# Fitting a nanobody to ClpS, side chain by side chain

A tryptophan sits on a loop of ClpS, between a helix and a strand, offering a broad aromatic surface to a binder. The target here was this ATP-dependent Clp protease adapter protein, from Actinomycetota, and the binder was a nanobody.

Target sequence: MPTTLEPTQVAEPAADERVAEDHPWIVLVWNDPVNLMSYVTFVLQKLFGYSLEKATELMLDVHQKGRAVVANGTREQAEMHVFRLHEHGLWATMEKDGQDG

Starting nanobody: QVQLQESGGGLVQAGGSLRLSCAASGRTFSNYLFGWYRQAPGKEREFVATINSFGNTLYADSVKGRFTISRDNAKNTVYLQMNSLKPEDTAVYYCAARSIRRPGGSPTSPRGYSYWGQGTQVTVSS

Modelled complex:
């Protein structure tokens, strides 16, 4: 009796060479004298889905430390976050994390 | 790269008005925050106003209610409308731009702005 191995399906091509950056961009929100602390907390919950407790922690960092990292992602994701934060009247920038390397 | 050129300065009596313009040349106007700063003789450069791509603004307390920053993305131009001018407003006024992608501190800090115009003189006489 011949022993025949069933042809293996071609493994899904892992040719996605996505070996580059995973999510190297961070988004920062800066303190400003116009927006109420409760509004900042609300926007962080609205845009990023944070719990009240986490959004409050980030807002306190903004108020007390002058800034907080509120998200990370690809360049395009970070740009979208910055634009949505600006649309809501907050002040945001983005920078590439891992510059320490 | 962005190049900035201010215009509209001059001599004006106290209580008067001026409108400064800042023409931006270069690539994408909408990817930048713009600001106005001023420097009087013998003083440090100080923040006046900033505007983001959605038209949200911040002002120094000394100019709130008298100055209005605006932008016209179609003309690549930022404006500073200055009303109720006082002798204390006398200074060289600078337009500045920063990319949202550059670290450099808060939106009011001059350290975050990489591009500066050459300035336009505003003189307010009593």
């Amino acid at each position: 009796m011949p022993t025949t191995l069933e042809p293996t399906q071609v493994a899904e091509p892992a040719a996605d060479e996505r070996v580059a950056e995973d999510h190297p961009w961070i988004v920062l929100v800066w303190n400003d004298p116009v927006n109420l602390m409760s509004y900042v907390t609300f926007v962080l919950q609205k845009l990023f889905g944070y719990s009240l407790e986490k959004a409050t922690e980030l807002m306190l960092d903004v108020h007390q430390k002058g800034r907080a990292v509120v998200a990370n992602g690809t360049r395009e994701q970070a740009e979208m976050h910055v634009f949505r934060l600006h649309e809501h009247g907050l002040w945001a920038t983005m920078e590439k994390d891992g510059q320490d390397g | 790269q962005v190049q900035l050129q201010e215009s509209g300065g001059g001599l004006v009596q106290a209580g008067g008005s001026l409108r400064l313009s800042c023409a931006a040349s270069g690539r994408t106007f909408s990817n930048y925050l713009f600001g106005w700063y001023r420097q009087a003789p013998g003083k440090e450069r100080e923040f006046v106003a900033t505007i983001n791509s959605f038209g949200n603004t911040l002002y120094a307390d000394s100019v709130k209610g008298r100055f209005t920053i605006s932008r016209d993305n179609a003309k690549n131009t930022v404006y500073l409308q200055m009303n109720s001018l006082k002798p204390e407003d006398t200074a060289v006024y600078y337009c500045a731009a920063r990319s949202i992608r550059r670290p450099g501190g808060s939106p009011t800090s001059p350290r975050g702005y990489s591009y500066w115009g050459q300035g336009t003189q505003v003189t307010v006489s009593s």

All structures and binding effects described here were computed, not measured. Numbering runs sequentially along each chain and follows no antibody scheme.

At the start, the nanobody's CDR2 loop lay against that tryptophan, W91, and the target helix carrying F83, H86 and E87, while CDR3 ran beside the target strand around M94. Each variant was made from, and compared with, the best design so far, called the baseline.

## 1. N52L + R101K

This pair was predicted to diminish binding sharply. In the baseline, binder N52 rested against target H86 and W91, while binder R101 touched target M94 and formed a salt bridge with E79. Leucine removed a polar amide, and lysine kept the charge on a different head group. The variant could not be placed reliably, leaving the cause open.

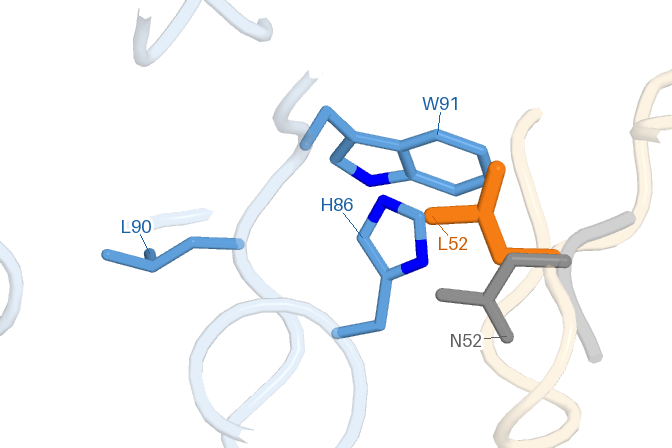
N52L, overlaid on the earlier pose, with the old side chain in gray, the new one in orange and target H86, L90 and W91 in blue. Here and below, any dashes link polar atoms that lie close in one sampled model; the text follows the consensus of the predictions, so the two can differ.

## 2. S53R + R98A

Predicted binding diminished with S53R + R98A. Both binder positions had been peripheral: S53 in CDR2 grazed target H86, and R98 in CDR3 grazed target T93. A long arginine may have crowded the helix, but no trustworthy complex emerged to support that idea.

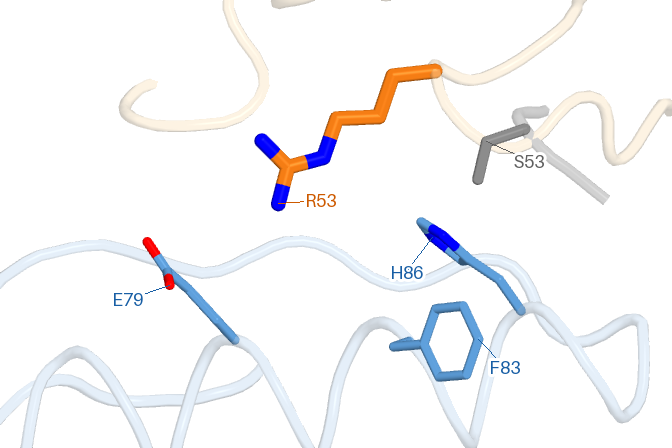
S53R beside target E79, F83 and H86.

## 3. N52S

On its own, N52S was predicted to diminish binding. Serine is polar like asparagine but shorter, so it may have fitted the space by target H86 and W91 less well. Its placement was uncertain, but polarity alone appeared insufficient here.

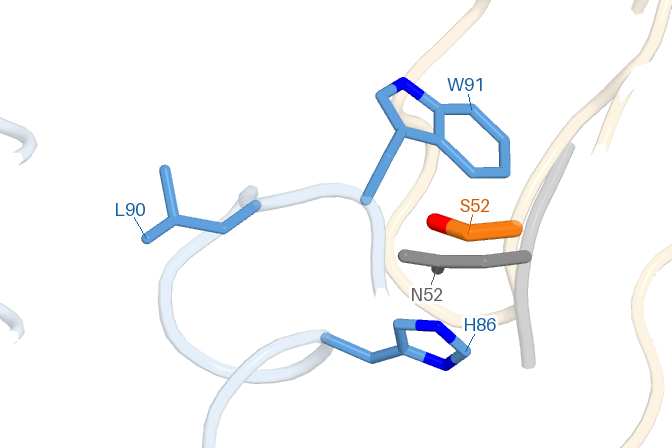
N52S with target H86, L90 and W91.

## 4. F54Y + R101P

Together, these edits were predicted to diminish binding greatly. Binder F54 had lain across target F83, H86 and E87, and tyrosine added a hydroxyl to its ring. Proline removed the charge that paired with target E79 and restricted the CDR3 backbone. Without a dependable pose, the two effects could not be separated.

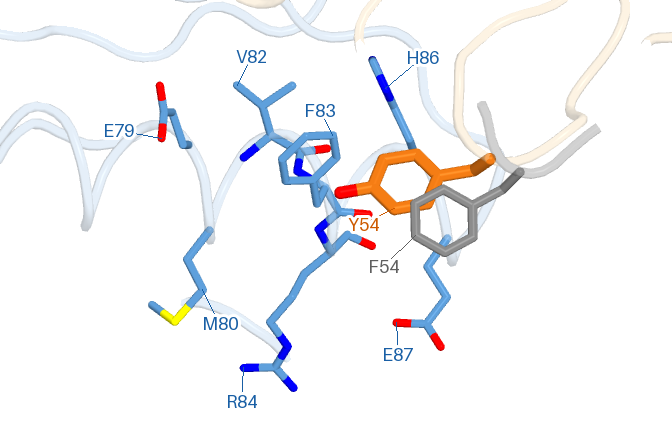
F54Y, overlaid on the earlier pose, along the target helix including F83, H86 and E87.

## 5. L58F + G105Q

Modelled binding diminished with L58F + G105Q. In CDR2, L58 had nestled against target D32, V34 and W91, while G105 in CDR3 brushed target W30. Both edits added bulk, so crowding was plausible, although the new contacts could not be established.

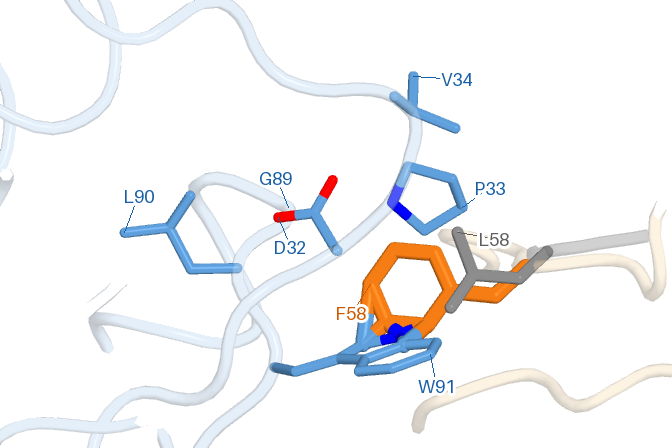
L58F among target D32, P33, V34 and W91.

## 6. F54Y + I100T

This combination was predicted to diminish binding severely. Binder I100 had leaned on target V82 and shared a backbone hydrogen bond with target M94. Threonine is smaller and more polar, which might weaken that packing. However, no clear pose emerged, and the tyrosine facing the helix could also have contributed.

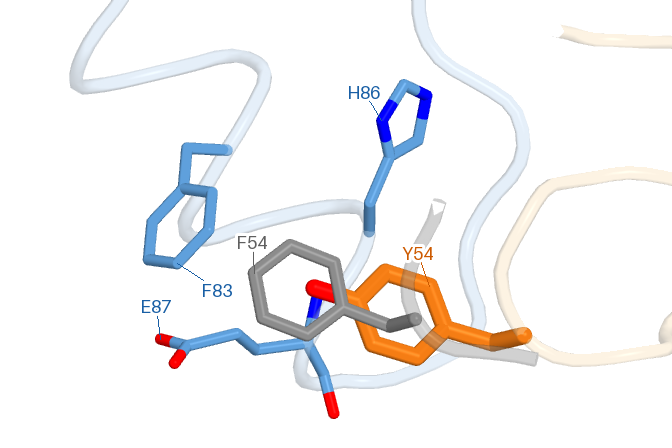
F54Y next to target F83, H86 and E87.

## 7. I100R + R101P

Editing these CDR3 neighbors greatly diminished predicted binding. Arginine put a long, charged chain where isoleucine had met hydrophobic target V82, and proline constrained the backbone beside the hydrogen bond to target M94. Either might have disrupted the pairing with the strand, though the variant's position was unresolved. The starting design remained the baseline.

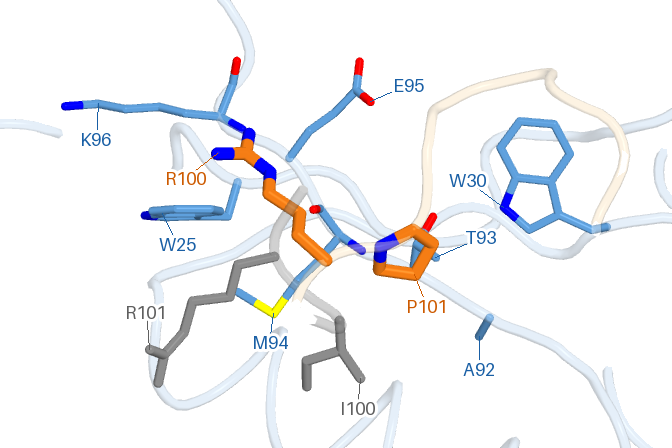
I100R + R101P, overlaid on the earlier pose, near target W25, W30 and the stretch from A92 to K96.

## 8. F54K

F54K was predicted to boost binding and was carried forward. Lysine lay against the same target residues as phenylalanine: F83, H86 and E87. Its hydrocarbon stem can cover a surface, and its positive tip may have suited the acidic E87, although no salt bridge was seen. Next door, binder S53 gained contact with target F83 and a hydrogen bond from its backbone to H86, suggesting that CDR2 sat more snugly on the helix.

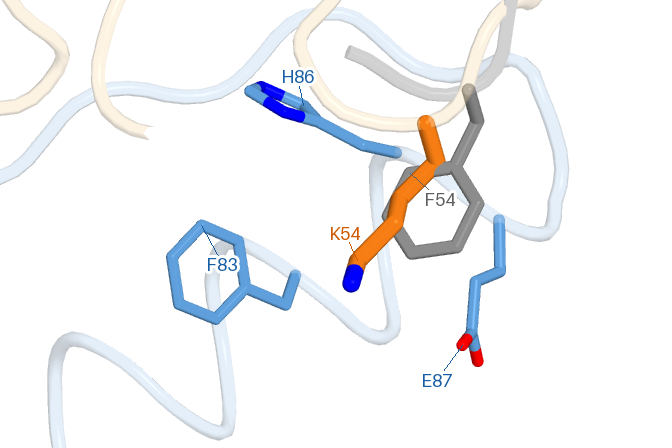
F54K against target F83, H86 and E87.

## 9. L58I + P103G

A large boost in predicted binding made L58I + P103G the new baseline. Isoleucine touched target P33, V34 and W91, just as leucine had in the previous baseline. Glycine traded proline's packing against target E95 for glancing contacts with W30, T93, M94 and E95. A better-fitting branched side chain or a more flexible CDR3 could have helped, but the contacts did not explain the size of the gain.

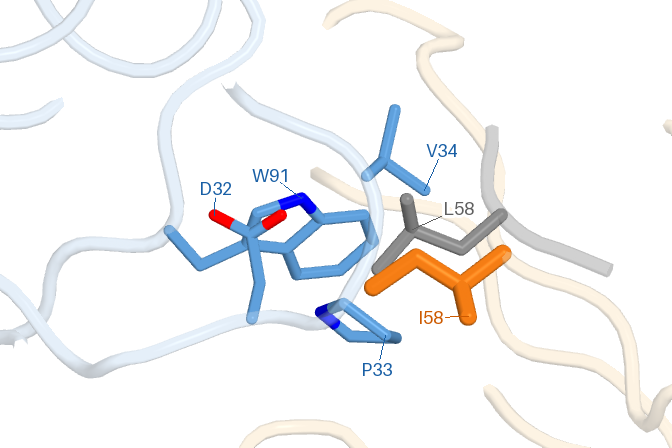
L58I beside target D32, P33, V34 and W91.

## 10. L33V

Though it removed just one carbon, L33V was predicted to diminish binding sharply. From CDR1, leucine had reached target H86 and W91, whereas valine made no consistent contact with ClpS. Binder R101 also lost a contact with target W25. Both side chains are hydrophobic, so reach was probably what mattered.

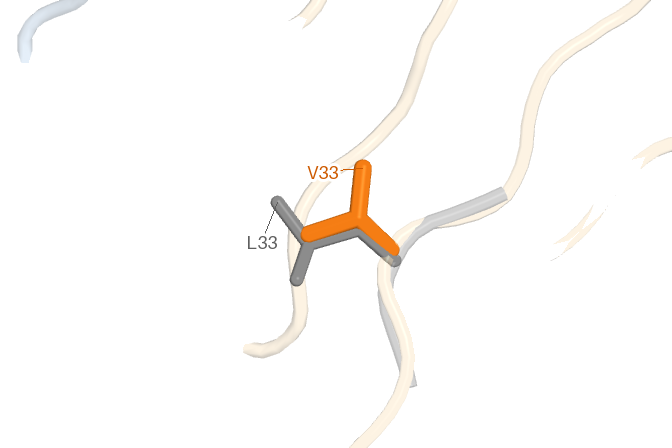
L33V, with the old binder overlaid on the new pose and no target residue near enough to draw.

## 11. N56Y + I58N

These CDR2 edits strongly diminished computed binding. Binder N56 had hydrogen-bonded to the backbone of target H86. Tyrosine bonded to the backbone of E87 instead, resting against that residue and still touching G89. At binder position 58, asparagine kept target V34 but lost P33 and W91, and binder R101 again lost target W25. A polar amide probably suited the hydrophobic patch poorly, though the tyrosine may have shared the blame.

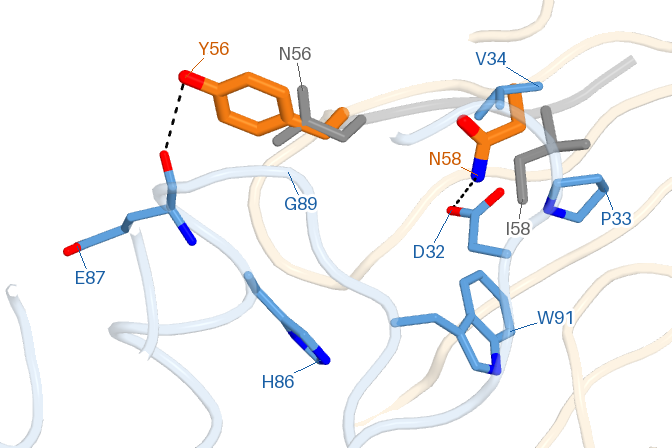
N56Y + I58N with target P33, V34, H86, E87, G89 and W91.

## 12. G103M + G105M

Swapping these two CDR3 glycines for methionine was predicted to diminish binding. Binder M103 settled against target E95, while M105 only skimmed target W30, as glycine had. The added bulk thus bought little contact, and may have cost the loop useful flexibility.

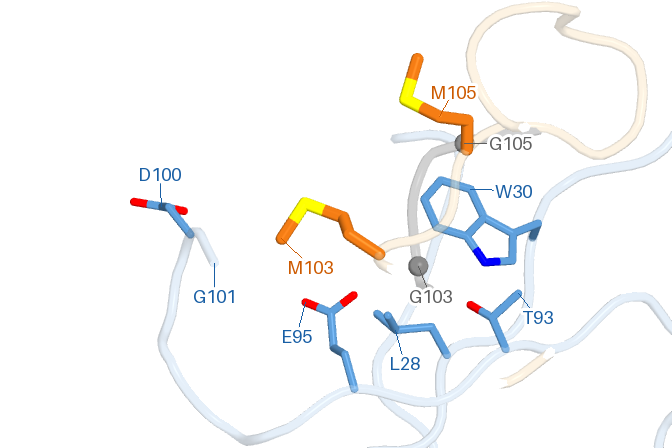
G103M + G105M near target W30, T93 and E95.

## 13. N52Q + G104N

Predicted binding was greatly diminished by N52Q + G104N. In this baseline, binder N52 hydrogen-bonded to the backbones of target H86 and L90. Glutamine bonded to H86 and the backbones of L90 and A92, while binder position 104 went from grazing target W30 to grazing E95.

Elsewhere, binder S106 and P107 gained contact with target W30, but binder L33 lost target H86 and binder I58 lost target V34. The edits may have shifted the interface at the expense of more valuable packing.

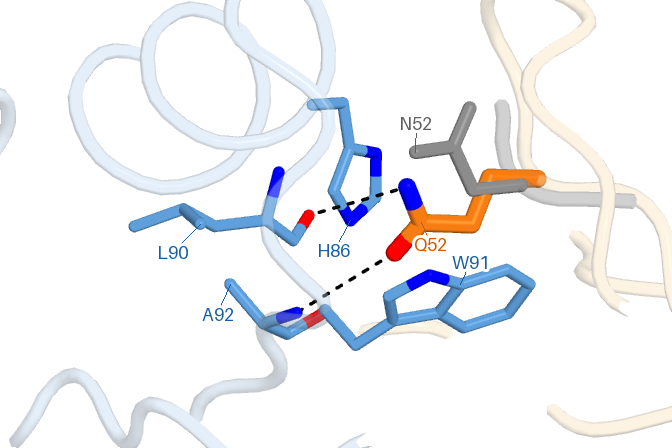
N52Q among target H86, L90, W91 and A92.

## 14. R98T

R98T left predicted binding essentially unchanged and was not kept. Arginine had only brushed target T93, and threonine found no lasting partner. Binder N56, G105 and S106 gained hydrogen bonds to target E87, W91 and N31, respectively, while binder I58 lost contact with W91. These changes may have cancelled out.

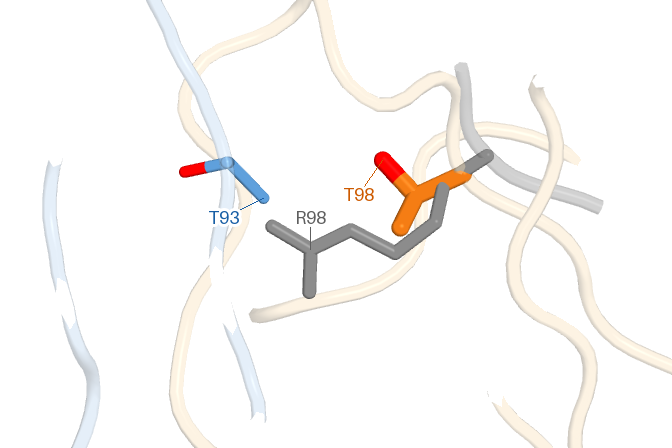
R98T near target T93.

## 15. N56S + R101V

This pair was predicted to boost binding, and both edits entered the baseline. Serine stayed against target G89 but gave up the hydrogen bond to the H86 backbone. Valine retained arginine's contacts with target W25 and M94, shedding both the salt bridge to E79 and the like-charge encounter with R75. Hydrophobic contact may have mattered more than charge in that mixed environment, though neither edit was tested alone.

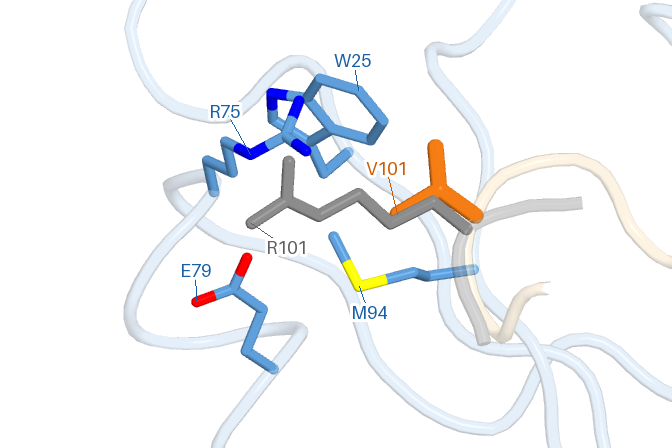
R101V with target W25, R75, E79 and M94.

## 16. V101L

The conservative edit V101L diminished modelled binding. Leucine touched target W25 and M94 just as valine had, so the contacts offered no explanation. Valine is more compact and favors an extended backbone, which may have suited a segment lying along the target's strand.

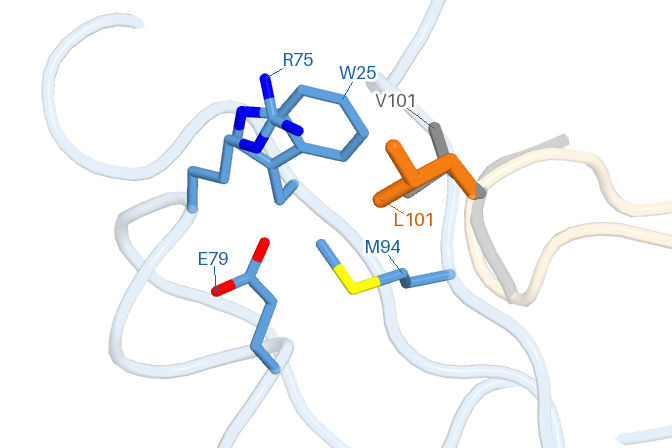
V101L beside target W25, R75, E79 and M94.

## 17. T57L + I58L

Placing leucine at both positions was predicted to diminish binding markedly. Binder T57 had grazed target V34 and W91, and L57 grazed only W91. Binder L58 kept target P33, V34 and W91, and binder S56 even gained a hydrogen bond to the target's H86 backbone. The contacts did not account for the loss. Like variant 9, this suggested a preference for isoleucine at 58, but both comparisons included a second edit.

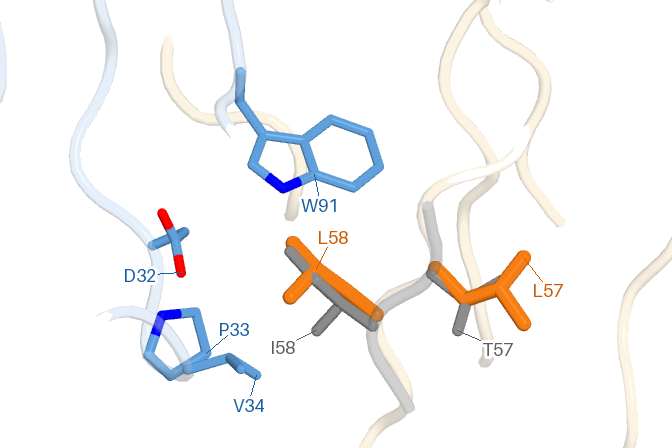
T57L + I58L near target D32, P33, V34 and W91.

## 18. N52F

N52F was predicted to diminish binding drastically. Phenylalanine cannot make asparagine's hydrogen bonds to the backbones of target H86 and L90, and it needs more room beside W91. No reliable complex was obtained, but the result fitted a need for both the size and the polarity of asparagine.

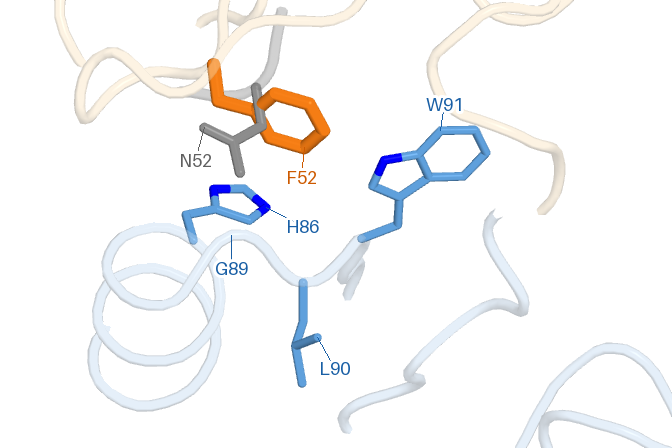
N52F with target H86, G89, L90 and W91.

## 19. G103N + P107N

Computed binding diminished steeply with G103N + P107N. Binder G103 had lightly touched target T93, and P107 had rested on target W91. Proline rings often sit well on aromatic faces, so losing that pairing may have hurt, as might losing glycine's flexibility. The pose was too uncertain to tell.

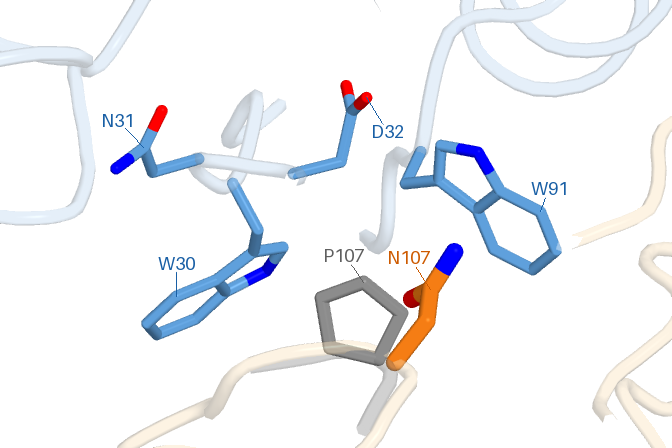
P107N, overlaid on the earlier pose, near target W30, N31, D32 and W91.

## The resulting design

Variant 15 was the best overall. It carried F54K + N56S + L58I + R101V + P103G, which together were predicted to boost binding greatly over the start, and its interface was modelled with confidence.

Final nanobody: QVQLQESGGGLVQAGGSLRLSCAASGRTFSNYLFGWYRQAPGKEREFVATINSKGSTIYADSVKGRFTISRDNAKNTVYLQMNSLKPEDTAVYYCAARSIVRGGGSPTSPRGYSYWGQGTQVTVSS

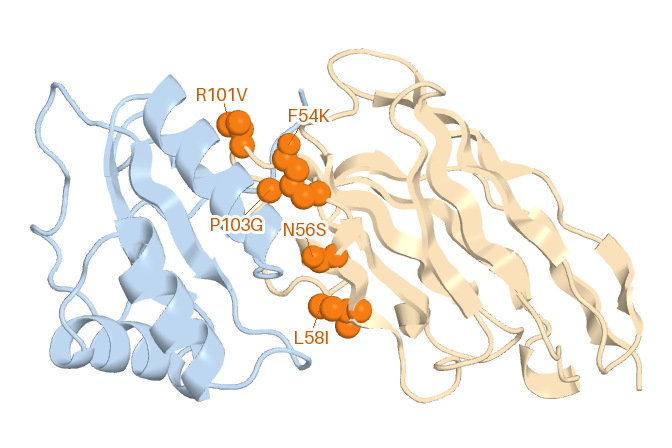
The final complex, with ClpS in pale blue, the nanobody in pale orange and side chains that differ from the start as orange spheres.

## What ClpS wants from a binder

The predictions favored a binder that surrounded target W91, using L33, T50, N52, I58 and P107, with L33 and N52 also meeting target H86. Binder position 33 needed leucine's reach, and position 52 did best with asparagine, whose amide could bond to the target backbone. Isoleucine was favored at 58, on the evidence of paired edits.

Along the target helix, lysine was preferred to phenylalanine at binder position 54, with small serines nearby at 53 and 56. Along the strand, binder I100 and R102 made backbone hydrogen bonds with target M94. Branched hydrophobic side chains completed that contact, with binder I100 on target V82 and F83, and binder V101 on target W25 and M94.

The predictions argued against replacing binder N52, shortening L33 or enlarging V101 to leucine. Less directly, paired edits warned against polar residues at 58, 100 or 107, proline at 101, and bulk in the glycine stretch from 103 to 105. Extra hydrogen bonds did not reliably improve predicted binding, and preserving the fit around the target's H86 and W91 appeared to matter more.